The starting design is a nanobody that lays its long CDR3 loop along an exposed strand of the target, a chagasin domain protein (proteinase inhibitor I42) from Chloroflexales.

Target sequence: MVVTLPPASPEVTLAVGQVIRLIPPQDAAGWNISYSDDILTMLTAADQVDHPGDTGWQLRAIRPGQTDAMVTSRPEPCPTSQPCSPPVMQFTLSVIVRT

Starting nanobody: QVQLQESGGGLVQAGGSLTLSCAVSGLTSSLKVMGWFRQAPGKEREFVAAIKLSDDKTYYTDSVKGRFTISRDNAKNTVFLQMNSLKPEDTAVYYCAASSLVSVGGYDQYFPYKYWGQGTQVTVSS

Here is the predicted structure of the unmutated complex.
């Protein structure tokens, strides 16, 4: 299953063993993704998780239940000479895993 | 429901030490991460330290590395922040935080901590 963020639906349903691919917008310097590792496991390599590109994050459903998959942008650091408060983007997807 | 209660704050001279405690109660078996944040007057709340409960891996903001240590006591559902070599710029309200999620991008302010304590004041005088 492929979900482009922001998601068209706030919720998706997976079977155990199914893989979801989450594709963030391509206009941020980096991303943080959070989830329950009781429900999902990350398949994307550790050296790519901050910048998954248009491939996105791949997660496998490993146990029945529900978790949020929360995605937050990391803004570029402000210049030292000109402090700023860049906007932080946040997306939430509810992931339901059924038997 | 998870409840967090900080303790151990106070007034200390620069170069001194304090240990903060965070007592955790309620449905604690779902927790994956505990952390400490701080907020000085007129500033945004900032990340200090975190501990991942599955393997005790620790994370620190650069300004506290080598001076602060996060730890926990499994038997007491308590998380600690040992603060050594305190500086006036460490003056802030310190908050304990917790989450039932994990991250592959870190456990700083961009990680969604769900549960928060009321805070404890730390004041470092010169």

Numbering runs sequentially along each chain, not by an antibody scheme. The binder's Val102 and Val104 form backbone hydrogen bonds with the target's Tyr35 and Ile33, much as neighboring strands do in a sheet. The binder's Leu101 and Pro112 cover target Ser34 and Met70, and its Lys32, in CDR1, reaches target Asp37 and Asp38. All structures and binding changes here are computed, not measured. Each variant is made from the running best and compared with it.

## Variant 1: Ser100Arg + Leu101Lys

The binder's Ser100 grazes target Ser36, while its Leu101 rests against Ser34, Tyr35, Ser36 and Met70. This pair of swaps is predicted to impair binding. Arg100 still only grazes Ser36. Lys101 hydrogen-bonds to the backbone of target Asp68 but leaves Ser36 and Met70, so lost nonpolar contact is a plausible cause.

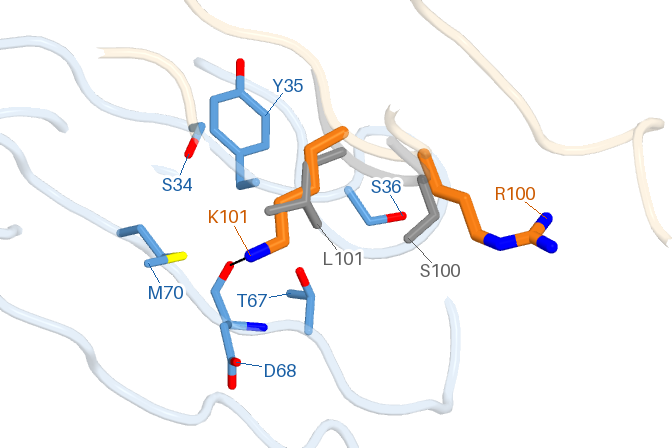
Leu101Lys and Ser100Arg near target Ser34, Tyr35, Ser36, Asp68 and Met70, with old side chains gray, new ones orange and target residues blue. In every panel, a dashed line is a polar contact in that particular model; the text counts only contacts that most of the models share.

## Variant 2: Pro112Ala

The binder's Pro112 lies against target Ser34 and Met70. With alanine there, the design underperforms in silico. The smaller residue hardly reaches either partner, and binder Ser103 shifts its hydrogen bonding from target Asn32 and Ile33 to Ser34. Proline probably both fills this space and stiffens the loop.

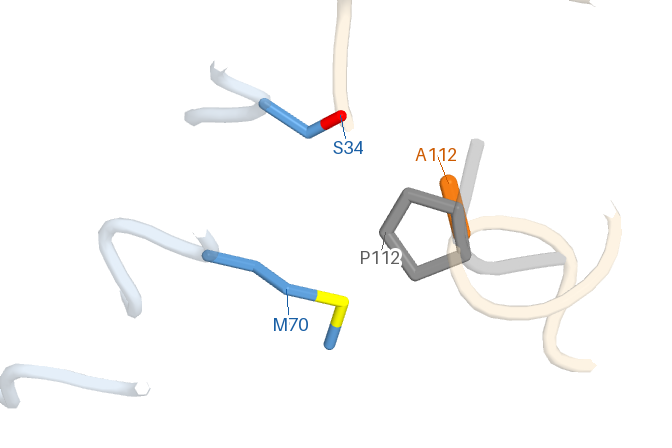
Pro112Ala beside target Ser34 and Met70.

## Variant 3: Val102Ile + Gln109Asp

The binder's Val102 pairs with the backbone of target Tyr35 and touches Tyr35 and Asp37; its Gln109 has no lasting partner. The variant is expected to be a stronger binder and becomes the running best. Ile102 keeps valine's contacts, Asp109 hydrogen-bonds to target Thr72, and binder Phe111 gains contact with Met70. Either swap could be responsible. Ser103 shifts as it did in variant 2, so that shift alone explains neither result.

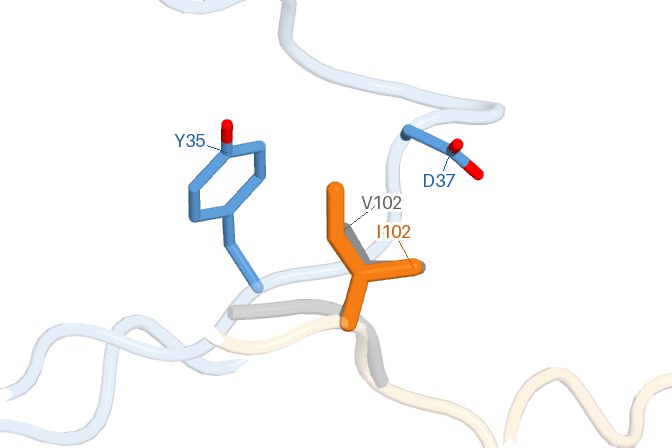
Val102Ile beside target Tyr35 and Asp37.

## Variant 4: Leu101Val

The binder's Leu101 spans target Ser34, Tyr35, Ser36 and Met70. Shortening it to valine is expected to hurt. Val101 keeps Ser34 and Tyr35 but falls short of Ser36 and Met70, which suggests that this site needs reach as well as nonpolar character.

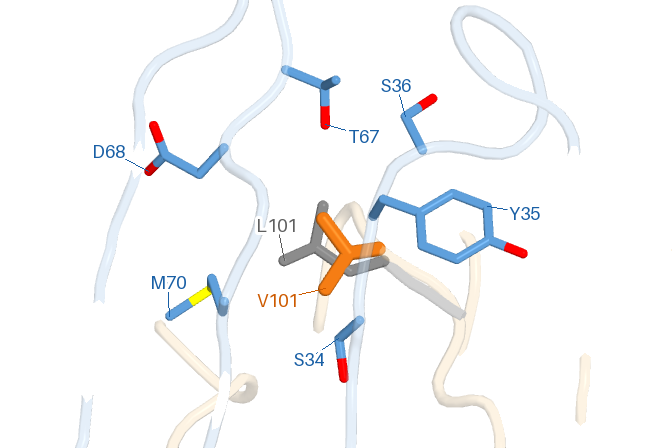
Leu101Val among target Ser34, Tyr35, Ser36 and Met70.

## Variant 5: Asp109Ser

The binder's Asp109 touches target Thr72 and hydrogen-bonds to it. Serine leaves predicted binding about the same, and aspartate stays in the running best. Ser109 makes the same contacts, so a small polar group seems sufficient, with no need for a negative charge.

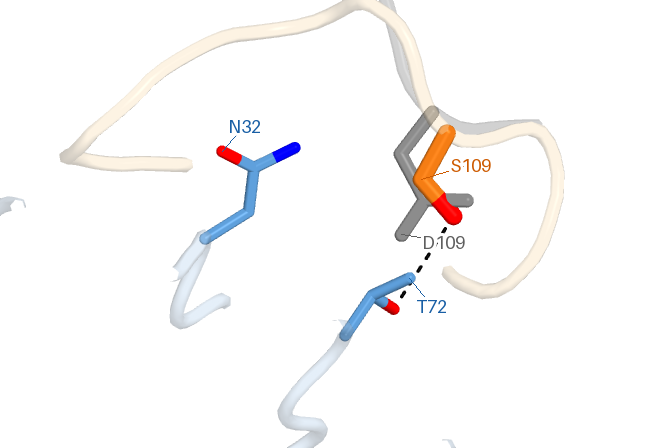
Asp109Ser near target Asn32 and Thr72.

## Variant 6: Leu101Gly + Gly106Phe

The binder's Leu101 covers the patch from target Ser34 to Met70, and the backbone of its Gly106 hydrogen-bonds to target Asn32. Together the swaps are predicted to impair binding severely. The nanobody can no longer be placed reliably, so there are no new contacts to interpret. Removing the leucine side chain is a likely cause, given variant 4, but the two effects cannot be separated.

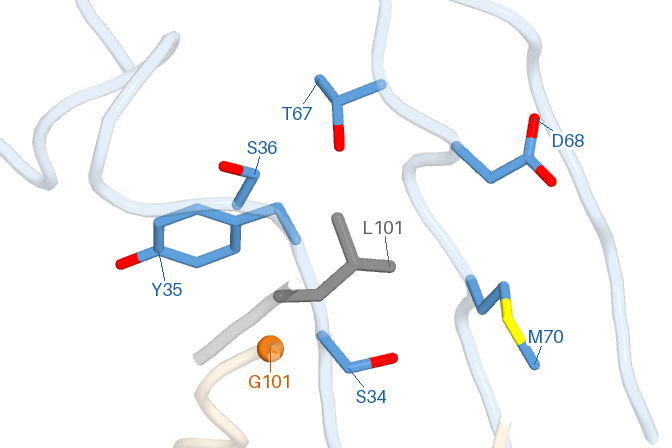
Leu101Gly at the site formed by target Ser34, Tyr35, Ser36 and Met70.

## Variant 7: Val104Arg + Phe111Val

The binder's Val104 pairs with the backbone of target Ile33 and touches Tyr35 and Val49; its Phe111 lies against Met70 and Gln90. This variant underperforms in silico by a wide margin. Arg104 keeps the backbone pairing and hydrogen-bonds to Tyr35, but leaves Val49. Val111 finds no steady partner, and binder Asp109 lets go of Thr72. A charge in largely nonpolar surroundings and the loss of the aromatic ring may both be costly.

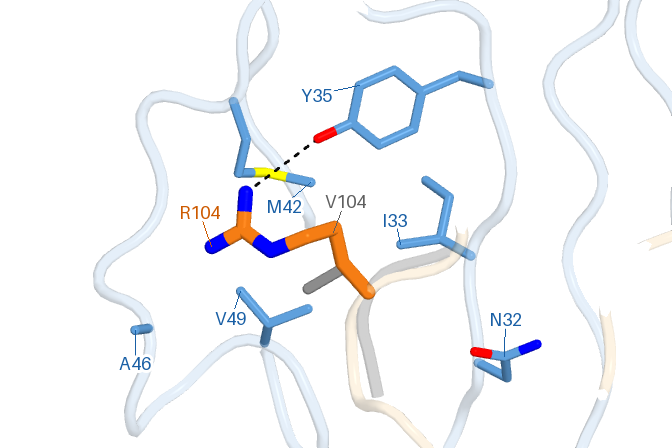
Val104Arg among target Ile33, Tyr35, Met42 and Val49.

## Variant 8: Leu101Met

Methionine replaces binder Leu101, the neighbor of target Ser34, Tyr35, Ser36 and Met70. A weaker binder is expected. Met101 retains most of these partners, exchanging Ser36 for Asp68, so the contacts explain little. Leucine's branched, less flexible shape may simply fit better.

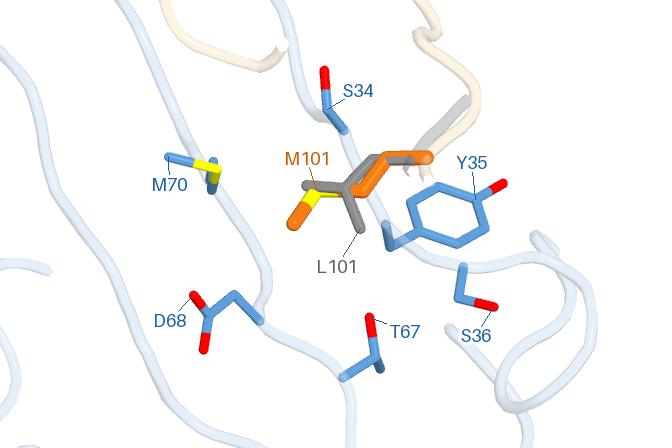
Leu101Met near target Ser34, Tyr35, Ser36, Asp68 and Met70.

## Variant 9: Ile102Leu + Asp109Asn + Phe111Pro

In the running best, Ile102 touches target Tyr35 and Asp37, Asp109 bonds to Thr72, and Phe111 meets Met70 and Gln90. The combination is expected to hurt considerably. Leu102 keeps its backbone bond to Tyr35 but no longer nestles against that residue. Asn109 loses Thr72, and Pro111 merely brushes Ser34. As in variant 7, a large predicted loss accompanies removal of Phe111, though neither variant isolates it.

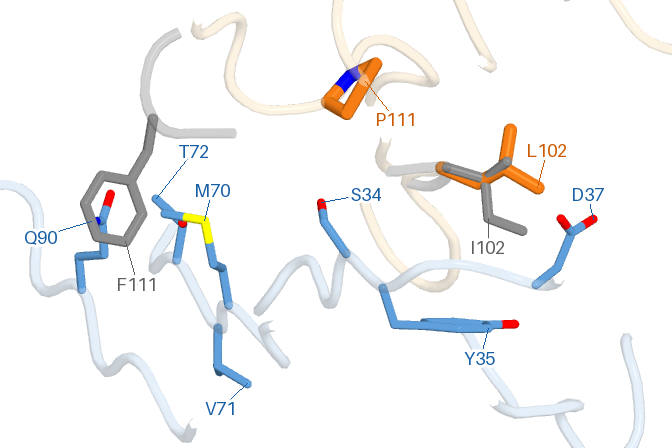
Ile102Leu and Phe111Pro with target Ser34, Tyr35, Asp37, Met70 and Gln90.

## Variant 10: Lys32Tyr

The binder's Lys32 forms salt bridges with target Asp37 and Asp38. Tyrosine here is predicted to impair binding greatly, and the modelled complex has no dependable arrangement. A neutral ring cannot supply lysine's charge, which suggests that this pairing helps hold the whole nanobody in position.

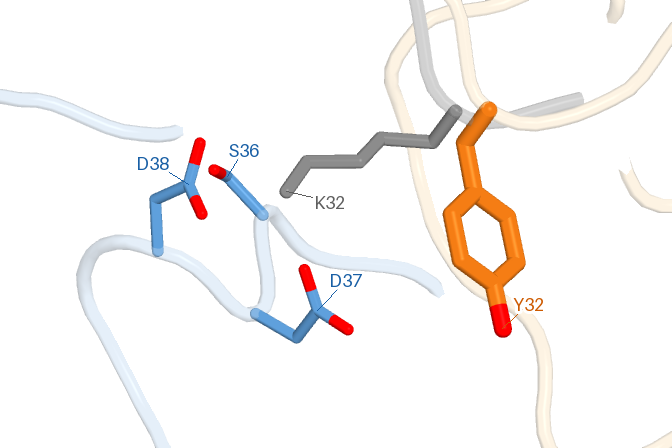
Lys32Tyr near target Ser36, Asp37 and Asp38.

## Variant 11: Gly105Arg

The binder's Gly105 offers only a backbone hydrogen bond to target Arg74. The arginine variant outperforms the running best in silico and takes its place. Arg105 lies against target Asn32, Asp50 and Arg74, and the backbone at binder positions 104 and 105 now bonds to Asn32. The added contact, with acidic Asp50 nearby, apparently outweighs repulsion from Arg74.

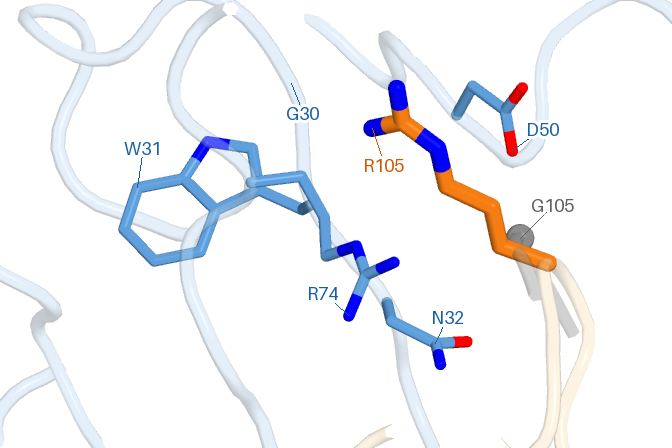
Gly105Arg among target Asn32, Asp50 and Arg74.

## Variant 12: Val104Ile + Arg105Asn + Pro112Phe

The binder's Val104 touches target Ile33 and Val49, its Arg105 meets Asn32, Asp50 and Arg74, and its Pro112 rests on Ser34. The result is expected to be a much weaker binder. Ile104 loses its backbone bond to Asn32, Asn105 hydrogen-bonds to Asp50 but covers less surface, and Phe112 adds Met70. A salt bridge from binder Asp108 to target Arg74 also disappears. Losing arginine's reach and proline's rigidity could both contribute.

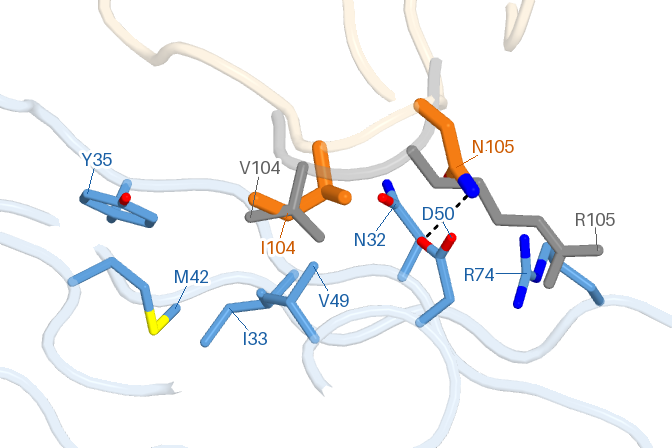
Val104Ile and Arg105Asn with target Asn32, Ile33, Val49, Asp50 and Arg74.

## Variant 13: Ser100Leu + Val104Ser + Gly106Tyr

The binder's Ser100 skims target Ser36, its Val104 sits against Ile33 and Val49, and both Val104 and Gly106 bond to Asn32 through their backbones. These swaps are predicted to improve binding, and all are carried forward. Leu100 adds no evident contact. The Ser104 hydroxyl bonds to Asn32 and the backbone of Ile33, while the Tyr106 ring lies against Asn32 and Arg74. Binder Arg105 moves clear of Arg74, presumably easing repulsion. The gain cannot be assigned to one swap.

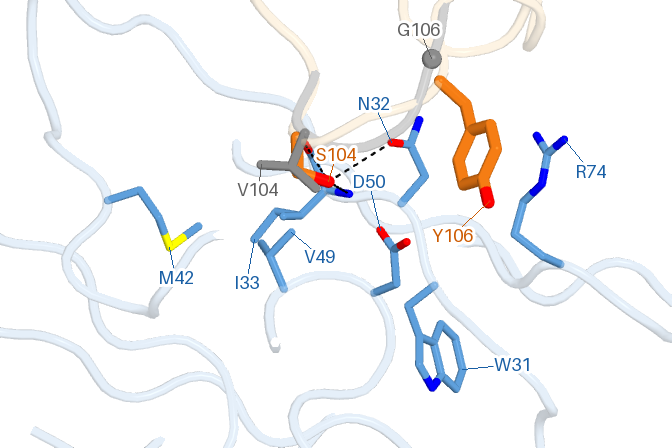
Val104Ser and Gly106Tyr with target Asn32, Ile33, Val49 and Arg74.

## Variant 14: Leu101Gln + Ser103Tyr + Tyr106Trp

The binder's Leu101 occupies the patch beside target Met70, its Ser103 hydrogen-bonds to Ser34, and its Tyr106 covers Asn32 and Arg74. In silico, the variant underperforms badly. Gln101 bonds to Ser34 and the backbone of Asp68 but leaves Ser36. Tyr103 touches Ser34 without serine's hydrogen bond, and Trp106 extends to Gly30 and Trp31. The new contacts seem not to repay the loss of leucine's fit and serine's bond.

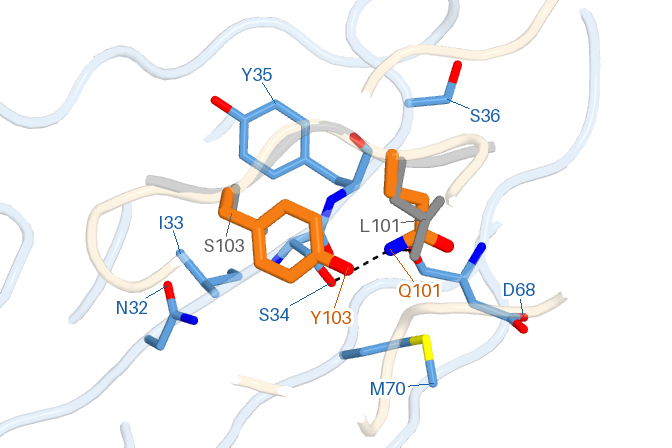
Leu101Gln and Ser103Tyr near target Ser34, Tyr35, Ser36, Asp68 and Met70.

## Variant 15: Ser104Leu + Pro112Ile

The binder's Ser104 bonds to target Asn32 and Ile33 and touches Val49; its Pro112 sits on Ser34. The swaps are expected to hurt. Leu104 contacts Ile33, Tyr35, Met42 and Val49 but gives up the hydroxyl's bonds, and Ile112 only skims Ser34 and Met70. Those missing bonds may matter, although replacing proline was enough to lower predicted binding in variant 2.

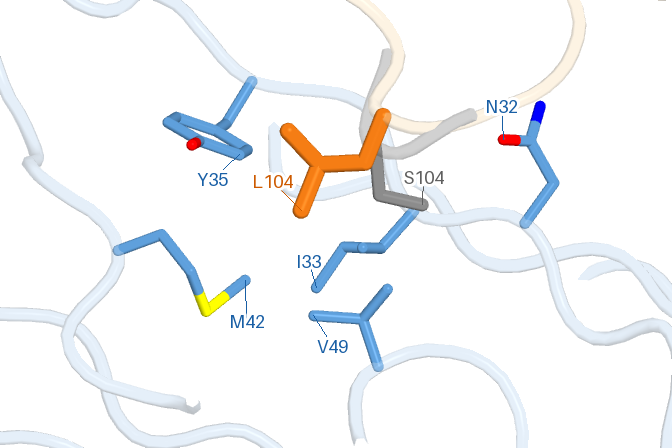
Ser104Leu among target Asn32, Ile33, Tyr35, Met42 and Val49.

## Variant 16: Leu101Gln + Ser103Asp + Tyr106Phe

The binder's Leu101 reaches target Ser36 and Met70, its Ser103 bonds to Ser34, and its Tyr106 engages Asn32 and Arg74. A far weaker binder is predicted, and the nanobody shifts on the target. Gln101 again bonds to Ser34 and Asp68, now losing both Ser36 and Met70. Asp103 makes only glancing contact, and Phe106 keeps just Arg74. Binder Ser104 and Arg105 lose their bonds to Asn32, suggesting that the loop has slipped along with the swapped residues.

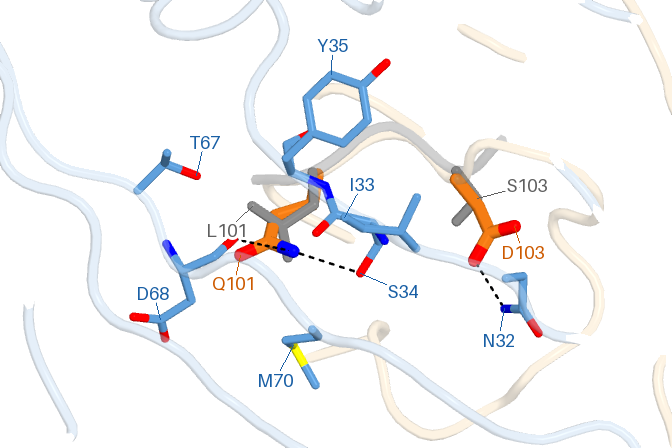
Leu101Gln and Ser103Asp near target Asn32, Ser34, Tyr35, Asp68 and Met70.

## What the target favors

The best design overall is variant 13, which is expected to be a much stronger binder than the start and has a confidently modelled interface. It carries Ser100Leu + Val102Ile + Val104Ser + Gly105Arg + Gly106Tyr + Gln109Asp.

Final nanobody: QVQLQESGGGLVQAGGSLTLSCAVSGLTSSLKVMGWFRQAPGKEREFVAAIKLSDDKTYYTDSVKGRFTISRDNAKNTVFLQMNSLKPEDTAVYYCAASLLISSRYYDDYFPYKYWGQGTQVTVSS

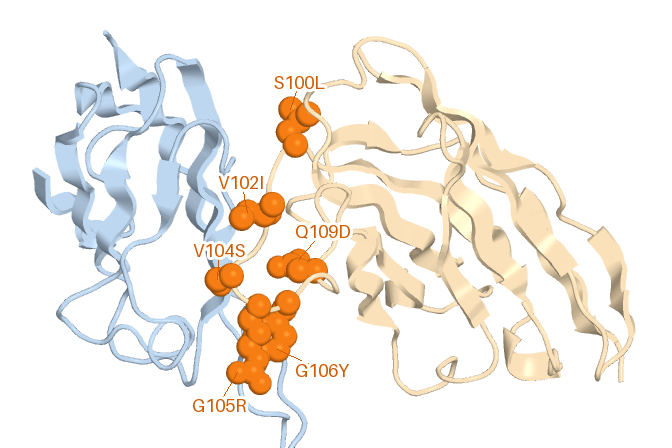
The whole final complex, with the target pale blue, the binder pale orange and the side chains that differ from the start as orange spheres.

The predictions favor a CDR3 whose positions 102 and 104 pair with the backbone of target Tyr35 and Ile33. Single swaps give the firmest guidance on binder side chains: lysine at 32 for target Asp37 and Asp38, leucine at 101 for the patch between Ser36 and Met70, proline at 112 over Ser34, and arginine at 105, which forms a salt bridge with Asp50 in the final model. At 109, aspartate and serine serve about equally beside Thr72.

Combined swaps point, less certainly, to a beta-branched residue at 102, small hydroxyl side chains at 103 and 104, tyrosine at 106 against target Asn32 and Arg74, and phenylalanine at 111 against Met70 and Gln90. Binder Asp108, never varied, pairs with Arg74.

The predictions argue against losing the charge at 32, putting a shorter, more flexible or polar residue at 101, crowding 103 or 104, and giving up the rings at 111 and 112.